# A nanobody against the strands and helix of a MarR regulator

An arginine projects from a strand of the target, a MarR family transcriptional regulator from Burkholderiaceae, placing a positive charge beside a patch of leucine, proline and alanine. A nanobody against this site was varied by one or two replacements at a time, and each design was compared with the reference, the best design up to that point. All structures and binding effects described here were predicted by computer, and none was measured at the bench.

Target sequence: MYDMRLDPQGNLLPGKTWDDSPGLPPAEAEMVLSMLDVPITIDRCFVQICGDLAAAAMLTELSTVESETGRHHDWLQVAPDEFARRLALTQSQQRAARRLLRSKGLIAHRRRKTLLADEFRILWPAVLALLQRKAEERTAHIVWPPVRPGQPQQLNQLQEVQS

Starting nanobody, numbered sequentially rather than by an antibody scheme: QVQLVESGGGLVQAGGSLRLSCVVSGSFSDNYIAGWYRQAPGKQRELVAAILSTGNTVYVDSVKGRFTISKDNAKKTVYLQMNSLKPEDTADYFCNLDVIGDDGISVWGQGTQVTVSS

The two are predicted to dock like this:
């Protein structure tokens, strides 16, 4: 937040540029958008398999770097400053996210002494195996035929058999 | 020192079958991913199938139901049974072993060519 978002009395301008009222000034909206950084993108499927937003953000960023560099199934060099800049993660948060991803077998990590740089590799078969397992868990919970409200014993039995 | 040797490639008619073998030599931990990848001329290398040390398998959609990955722990060998082969399956096939948990050991074979003629 910076002071340009205040009215002449110093009050915050809540909702003026974002409410539904006609006549939202395009210049103010354009100015706010021009000052915003690129949003942090986190793939929802990675959140589901990581169970942690910072780890999912790191995995998403690594998959983006892999795609942008074309180094498919290969070591990716990512500077610590780059994770901080792109994901807004502190060094402590990066270490915790990296540790979680390694413990789940989703990445390999090494430090190249000659480059003083961290290298990462996504273990795609492990990632895909977890994604596949999550998809199978959703399918296994489908009750057929659909259970209507008011059938207590049959509903419980059907759900237990499918879990 | 871990080494991988692929075999079993060759020329086959569409609809035919091949079995690729990947013999793993050397010592490695029991937490690993073994996989088959392929690369057609002018294309990126892509995953075909993988088997985790737990026994879990993963297949890309284009080969599901046609290809089967398996392993023989006693022979330290990973197999890819390829049935109902199509011309688009033509590629160099590579075996890979990733050892999970330690410094990310990843080893590749030199590949075996599979050519499927129409």

At the start, Asp98 in the binder's CDR3 loop formed a salt bridge with that arginine, Arg121. Binder residues Ile33, Leu47, Ala50 and Val58 covered the nonpolar patch between target Leu123 and Ala129, while framework residues Tyr37 and Gln44 rested against target His73 and His72, respectively.

## The edges of CDR3 and CDR2

The sequence containing I105Q was predicted to bind the target more loosely. Neither isoleucine nor glutamine held a steady target contact at this CDR3 position, but the nanobody shifted on the target, suggesting an indirect effect through loop shape. Ile105 stayed.

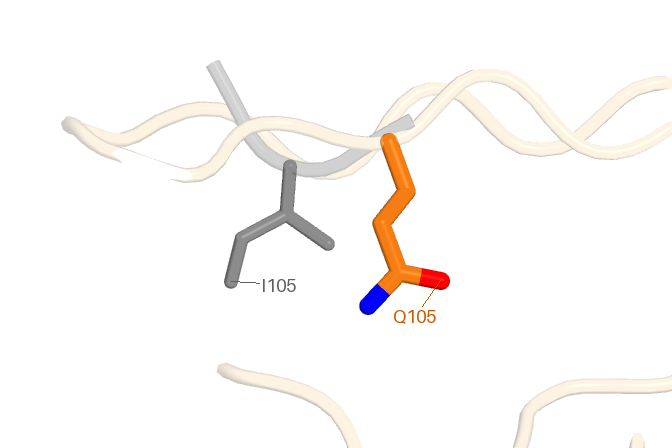
I105Q is shown with the old side chain gray and the new one orange; target residues, blue in other close-ups, are too distant to appear. Dashes in these pictures mark polar contacts in a single prediction; a bond that most other predictions lack is treated as absent in the text.

What T57N produced was tighter predicted binding, and this design became the reference. Threonine and asparagine alike only grazed target Gln132 from CDR2. Nearby, binder Leu52 gained packing against target Pro125, so the benefit may have come from a small adjustment of the loop.

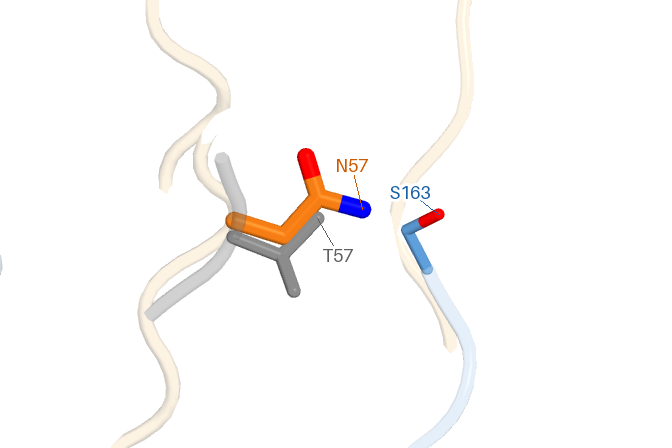
T57N is shown with target Ser163.

G101T appeared to impair modelled binding severely and was dropped. The CDR3 glycine had brushed target Arg102, whereas threonine made no lasting contact, and binder Ile100 lost its packing on target Gly105. A branched side chain may have suited this particular loop conformation poorly.

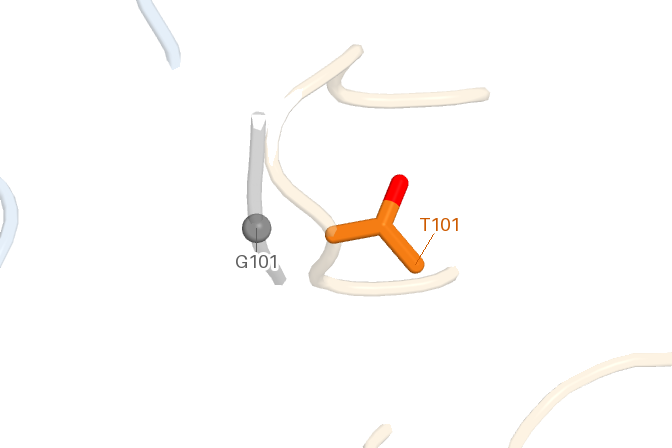
G101T is shown with no target residue near enough to draw.

For G104I with S106R, the prediction was a probable impairment, and neither was kept. Binder Ile104 packed against target Ala108 and Leu123, where glycine had only skimmed Trp75. Binder Arg106 traded serine's hydrogen bond with target Arg121 for one to the backbone of target His73, and binder Asn96 also lost its bond to Arg121. The two arginines lay close together, so repulsion was a plausible cause, although the paired replacements left the blame uncertain.

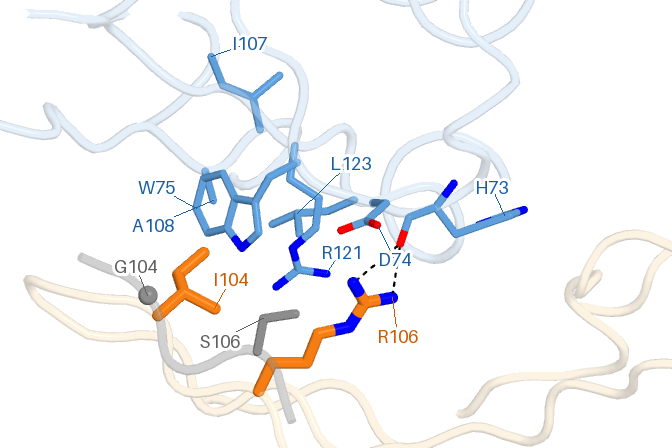
G104I and S106R are shown with target residues including His73, Trp75, Ala108, Arg121 and Leu123.

The design carrying N56I was predicted to bind more loosely and was set aside. The CDR2 asparagine had no stable partner on the target, and isoleucine only just reached target Ala129 and Arg133. A nonpolar group probably gained little where it could not be buried.

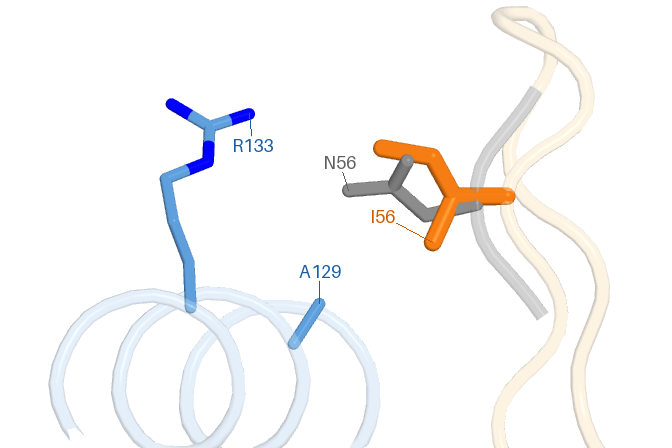
N56I is shown with target Ala129 and Arg133.

N56Q produced essentially unaltered computed binding, so the reference stood. The longer amide grazed target Ala129. Binder Tyr59 gained a backbone hydrogen bond to target Gln132, while CDR3 lost contacts that included Asn96's bond to target Arg121. Gains and losses may have cancelled.

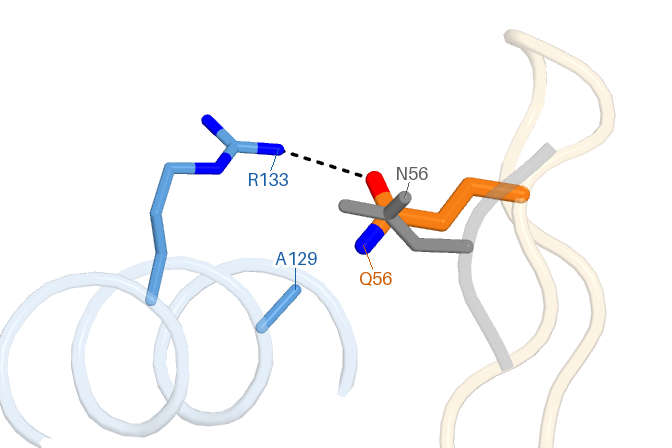
N56Q is shown with target Ala129 and Arg133.

## The target's nonpolar patch and Arg121

I33V appeared to weaken predicted binding greatly. In CDR1, Ile33 had spanned target Leu123 and Pro125, but valine, one carbon smaller, reached only Pro125. That carbon probably filled space between the two nonpolar surfaces, and isoleucine was retained.

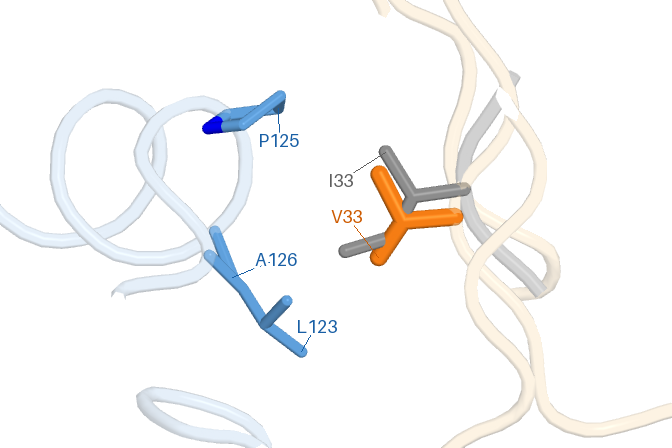
I33V is shown with target Leu123, Pro125 and Ala126.

For I33Y with G104M, the forecast was a severe impairment, and both were discarded. No reliable pose emerged, leaving the new contacts unknown. Tyrosine may have been too bulky for isoleucine's place against target Leu123 and Pro125, but the methionine could also have contributed.

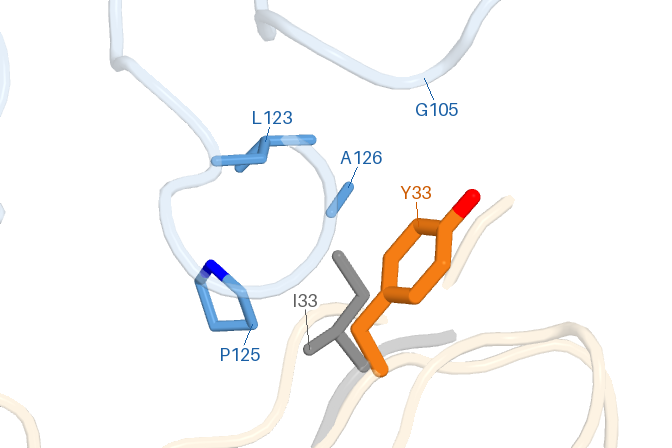
I33Y, laid onto the reference pose, is shown with target Gly105, Leu123, Pro125 and Ala126.

The sequence containing S106D was expected to bind far more loosely and was not kept. Binder Ser106 had hydrogen-bonded to target Arg121, making aspartate look like a natural salt-bridge partner, yet the design could not be placed with confidence. Another negative charge may have disturbed a CDR3 that already carried Asp98, Asp102 and Asp103.

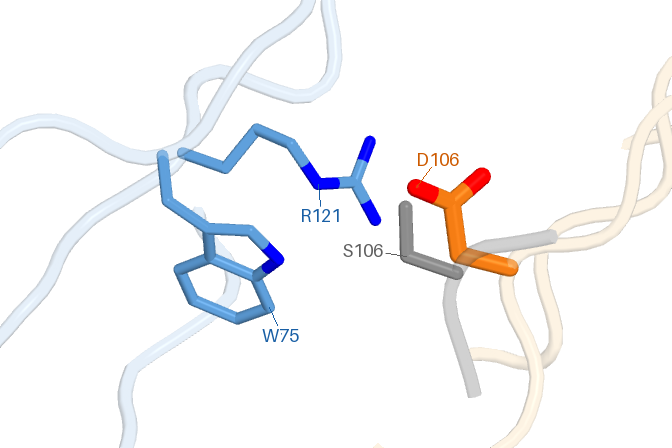
S106D is shown with target Trp75 and Arg121.

What D98W produced was much weaker predicted binding, so Asp98 remained. The aspartate had paired with target Arg121 and leaned on target Leu123. Tryptophan removed the charge and added considerable bulk, and either change might explain why no dependable pose was found.

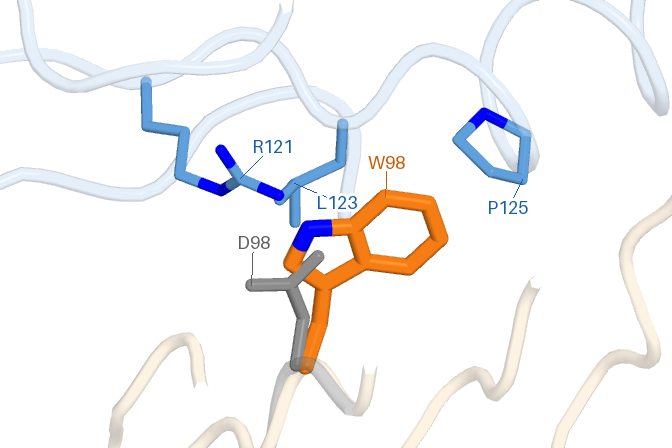
D98W, laid onto the reference pose, is shown with target Arg121, Leu123 and Pro125.

L52Y appeared to impair computed binding sharply and was rejected. The CDR2 leucine had lain against target Pro125 and Ala126, whereas tyrosine kept only Ala126. Although binder Val58 gained contact with the proline, the large, flat ring seemed a poorer fit for this end of the helix.

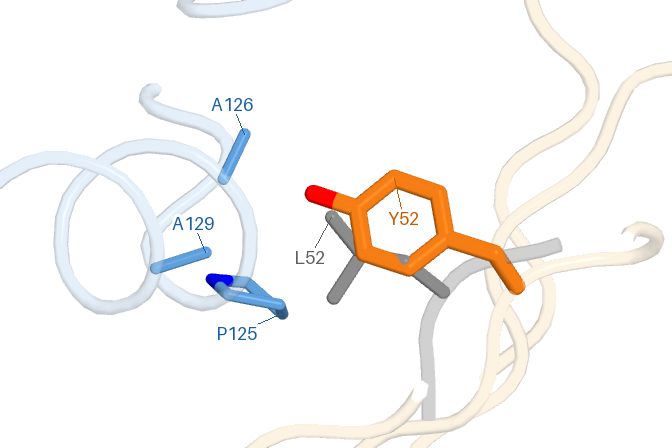
L52Y is shown with target Pro125, Ala126 and Ala129.

## The CDR3 turn and the CDR2 rim

For G104P, the prediction was a probable improvement, and it joined T57N in the reference. Glycine had scarcely met target Trp75. In a shifted pose, proline nestled against target Trp75, Ala108, His109 and Arg110, with a backbone hydrogen bond to Arg110. Binder Ile100 moved from target Gly105 to Leu123, and binder Asp98 and Ser106 added packing on target Arg121. Proline probably supplied nonpolar surface while restricting the loop to a useful shape.

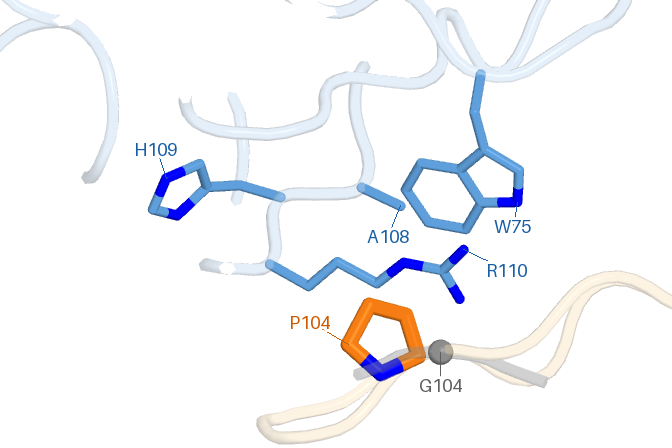
G104P is shown with target Trp75, Ala108, His109 and Arg110, with the old binder laid onto the new pose.

The design carrying G101S was predicted to bind with about the same tightness and was not adopted. Serine, like glycine, merely brushed target Arg102, suggesting that the loop had room for a small side chain here.

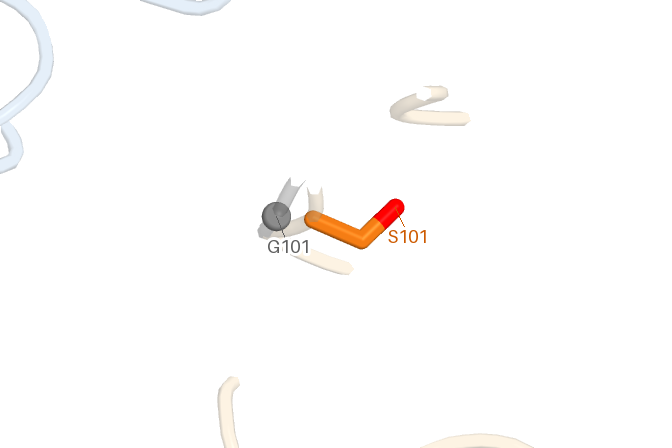
G101S is shown with the old binder laid onto the new pose and no target residue in range.

N57S likewise produced little change in modelled binding, and Asn57 stayed. In the current pose neither asparagine nor serine held on to the target, so exchanging these small polar residues presumably mattered little.

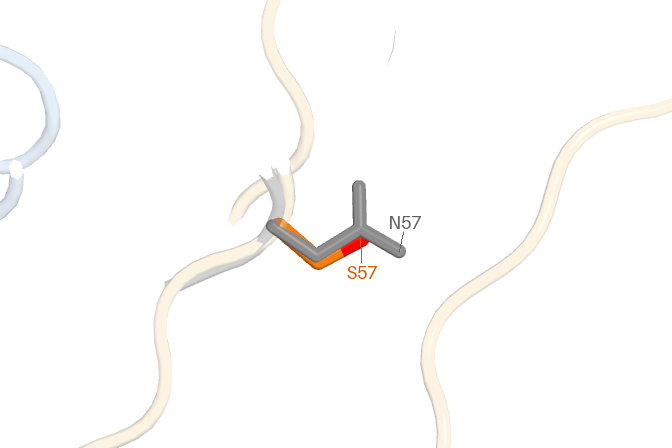
N57S is shown with the old binder laid onto the new pose and no target residue nearby.

T54D with G101T appeared to improve predicted binding, and both entered the reference. Binder position 54 made no steady target contact before or after, and Thr101 grazed target Arg102 as glycine had. Binder Val58 gained packing on target Pro125, while binder Asp102 lost a salt bridge to target Arg102. These contacts did not clearly explain the gain. G101T had been very harmful earlier, so its effect may have depended on Pro104 or been outweighed by Asp54.

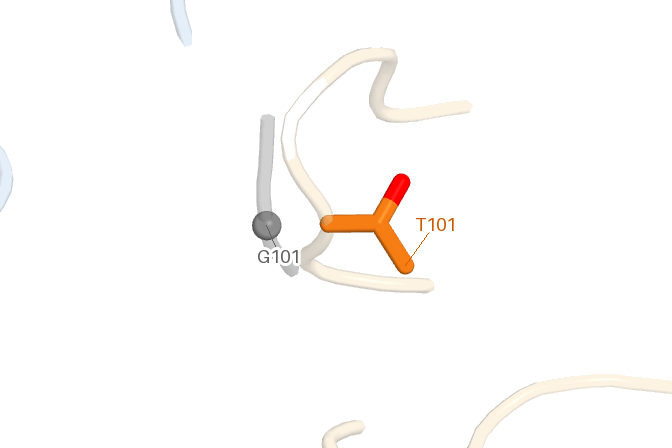
G101T is shown with no target residue close enough to appear.

## The target's helix and neighboring strands

For I33R with Y59V, the computed verdict was a large impairment, and the reference was unchanged. Binder Ile33 had covered target Leu123 and Pro125, and binder Tyr59 had made a backbone hydrogen bond to target Gln132. The new design had no trustworthy pose. A charge on the nonpolar patch was a likely liability, though it could not be separated from the loss of tyrosine.

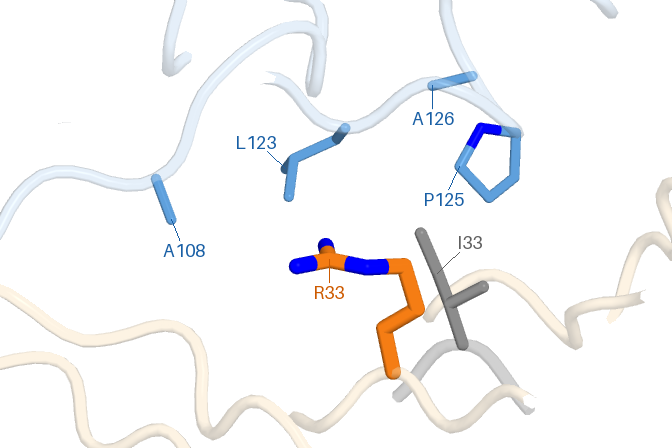
I33R is shown with target Ala108, Leu123, Pro125 and Ala126.

The sequence containing V58K was predicted to bind much more loosely and was dropped. Valine had fitted against Pro125, Leu128 and Ala129 on the target helix. Lysine kept only Leu128 of these and hydrogen-bonded to target Gln132, which lost its bond with binder Tyr59. The new polar contact apparently could not repay those losses.

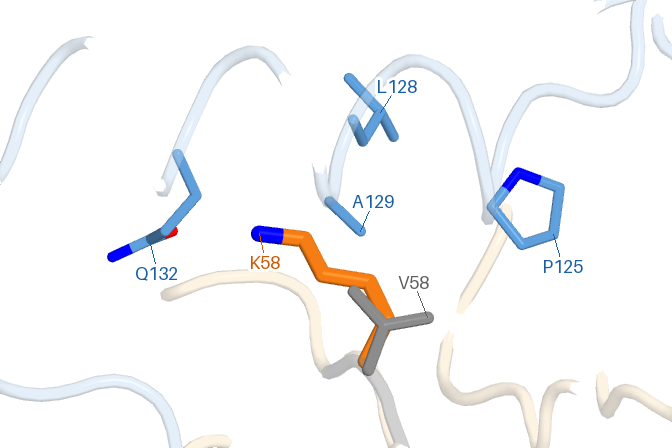
V58K is shown with target Pro125, Leu128, Ala129 and Gln132.

What D98E and P104N produced together was far weaker expected binding, and neither was carried forward. Glutamate preserved the salt bridge to target Arg121 and the contact with Leu123, but asparagine retained only target Ala108 among proline's partners. The pose shifted, and binder Leu52 and Val58 left target Pro125. Losing proline was a plausible cause, although the longer acid may also have displaced the nanobody.

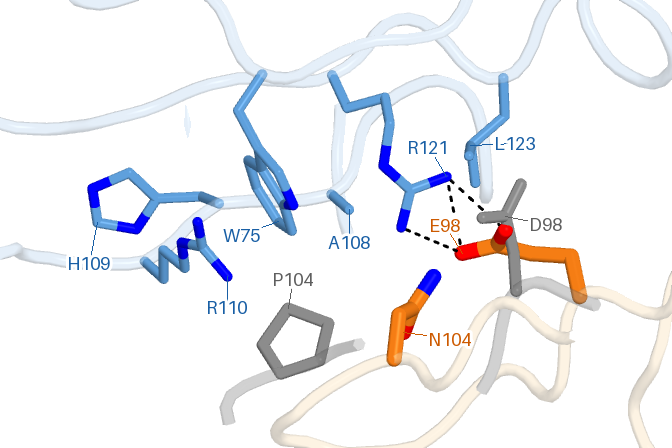
D98E and P104N are shown with target Trp75, Ala108, His109, Arg110, Arg121 and Leu123.

## The whole interface

The best design combined T54D, T57N, G101T and G104P. It had a confidently modelled interface and was predicted to bind far better than the starting nanobody.

Final sequence: QVQLVESGGGLVQAGGSLRLSCVVSGSFSDNYIAGWYRQAPGKQRELVAAILSDGNNVYVDSVKGRFTISKDNAKKTVYLQMNSLKPEDTADYFCNLDVITDDPISVWGQGTQVTVSS

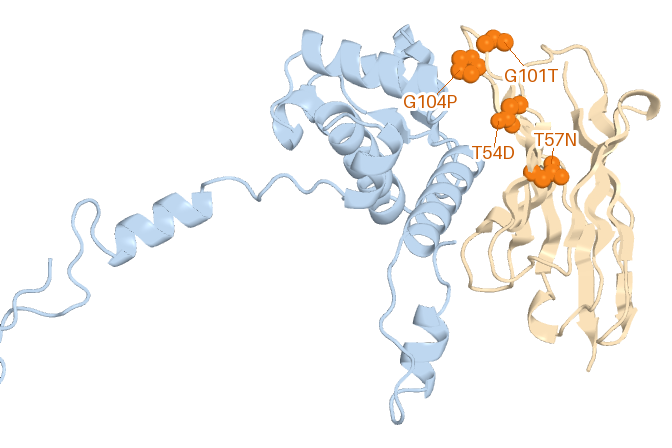
The final complex is shown with the target pale blue, the binder pale orange and the side chains that differ from the start as orange spheres.

Over the target's nonpolar patch, the predictions favored closely fitting aliphatic side chains: binder Ile33, Leu52 and Val58. Around target Arg121 they favored the short acid Asp98, accompanied by neutral Asn96 and Ser106. Against target Trp75 and the strand from Ala108 to Arg110, they favored proline at binder position 104. Binder positions 54, 56, 57 and 101 accepted some polar replacements, though the result at 101 depended on the surrounding sequence.

The predictions argued against shortening binder Ile33, putting an aromatic ring at 52 or 98, or adding charge at 58 or 106. Designs with tyrosine or arginine at 33 also fared badly, though each carried a second replacement.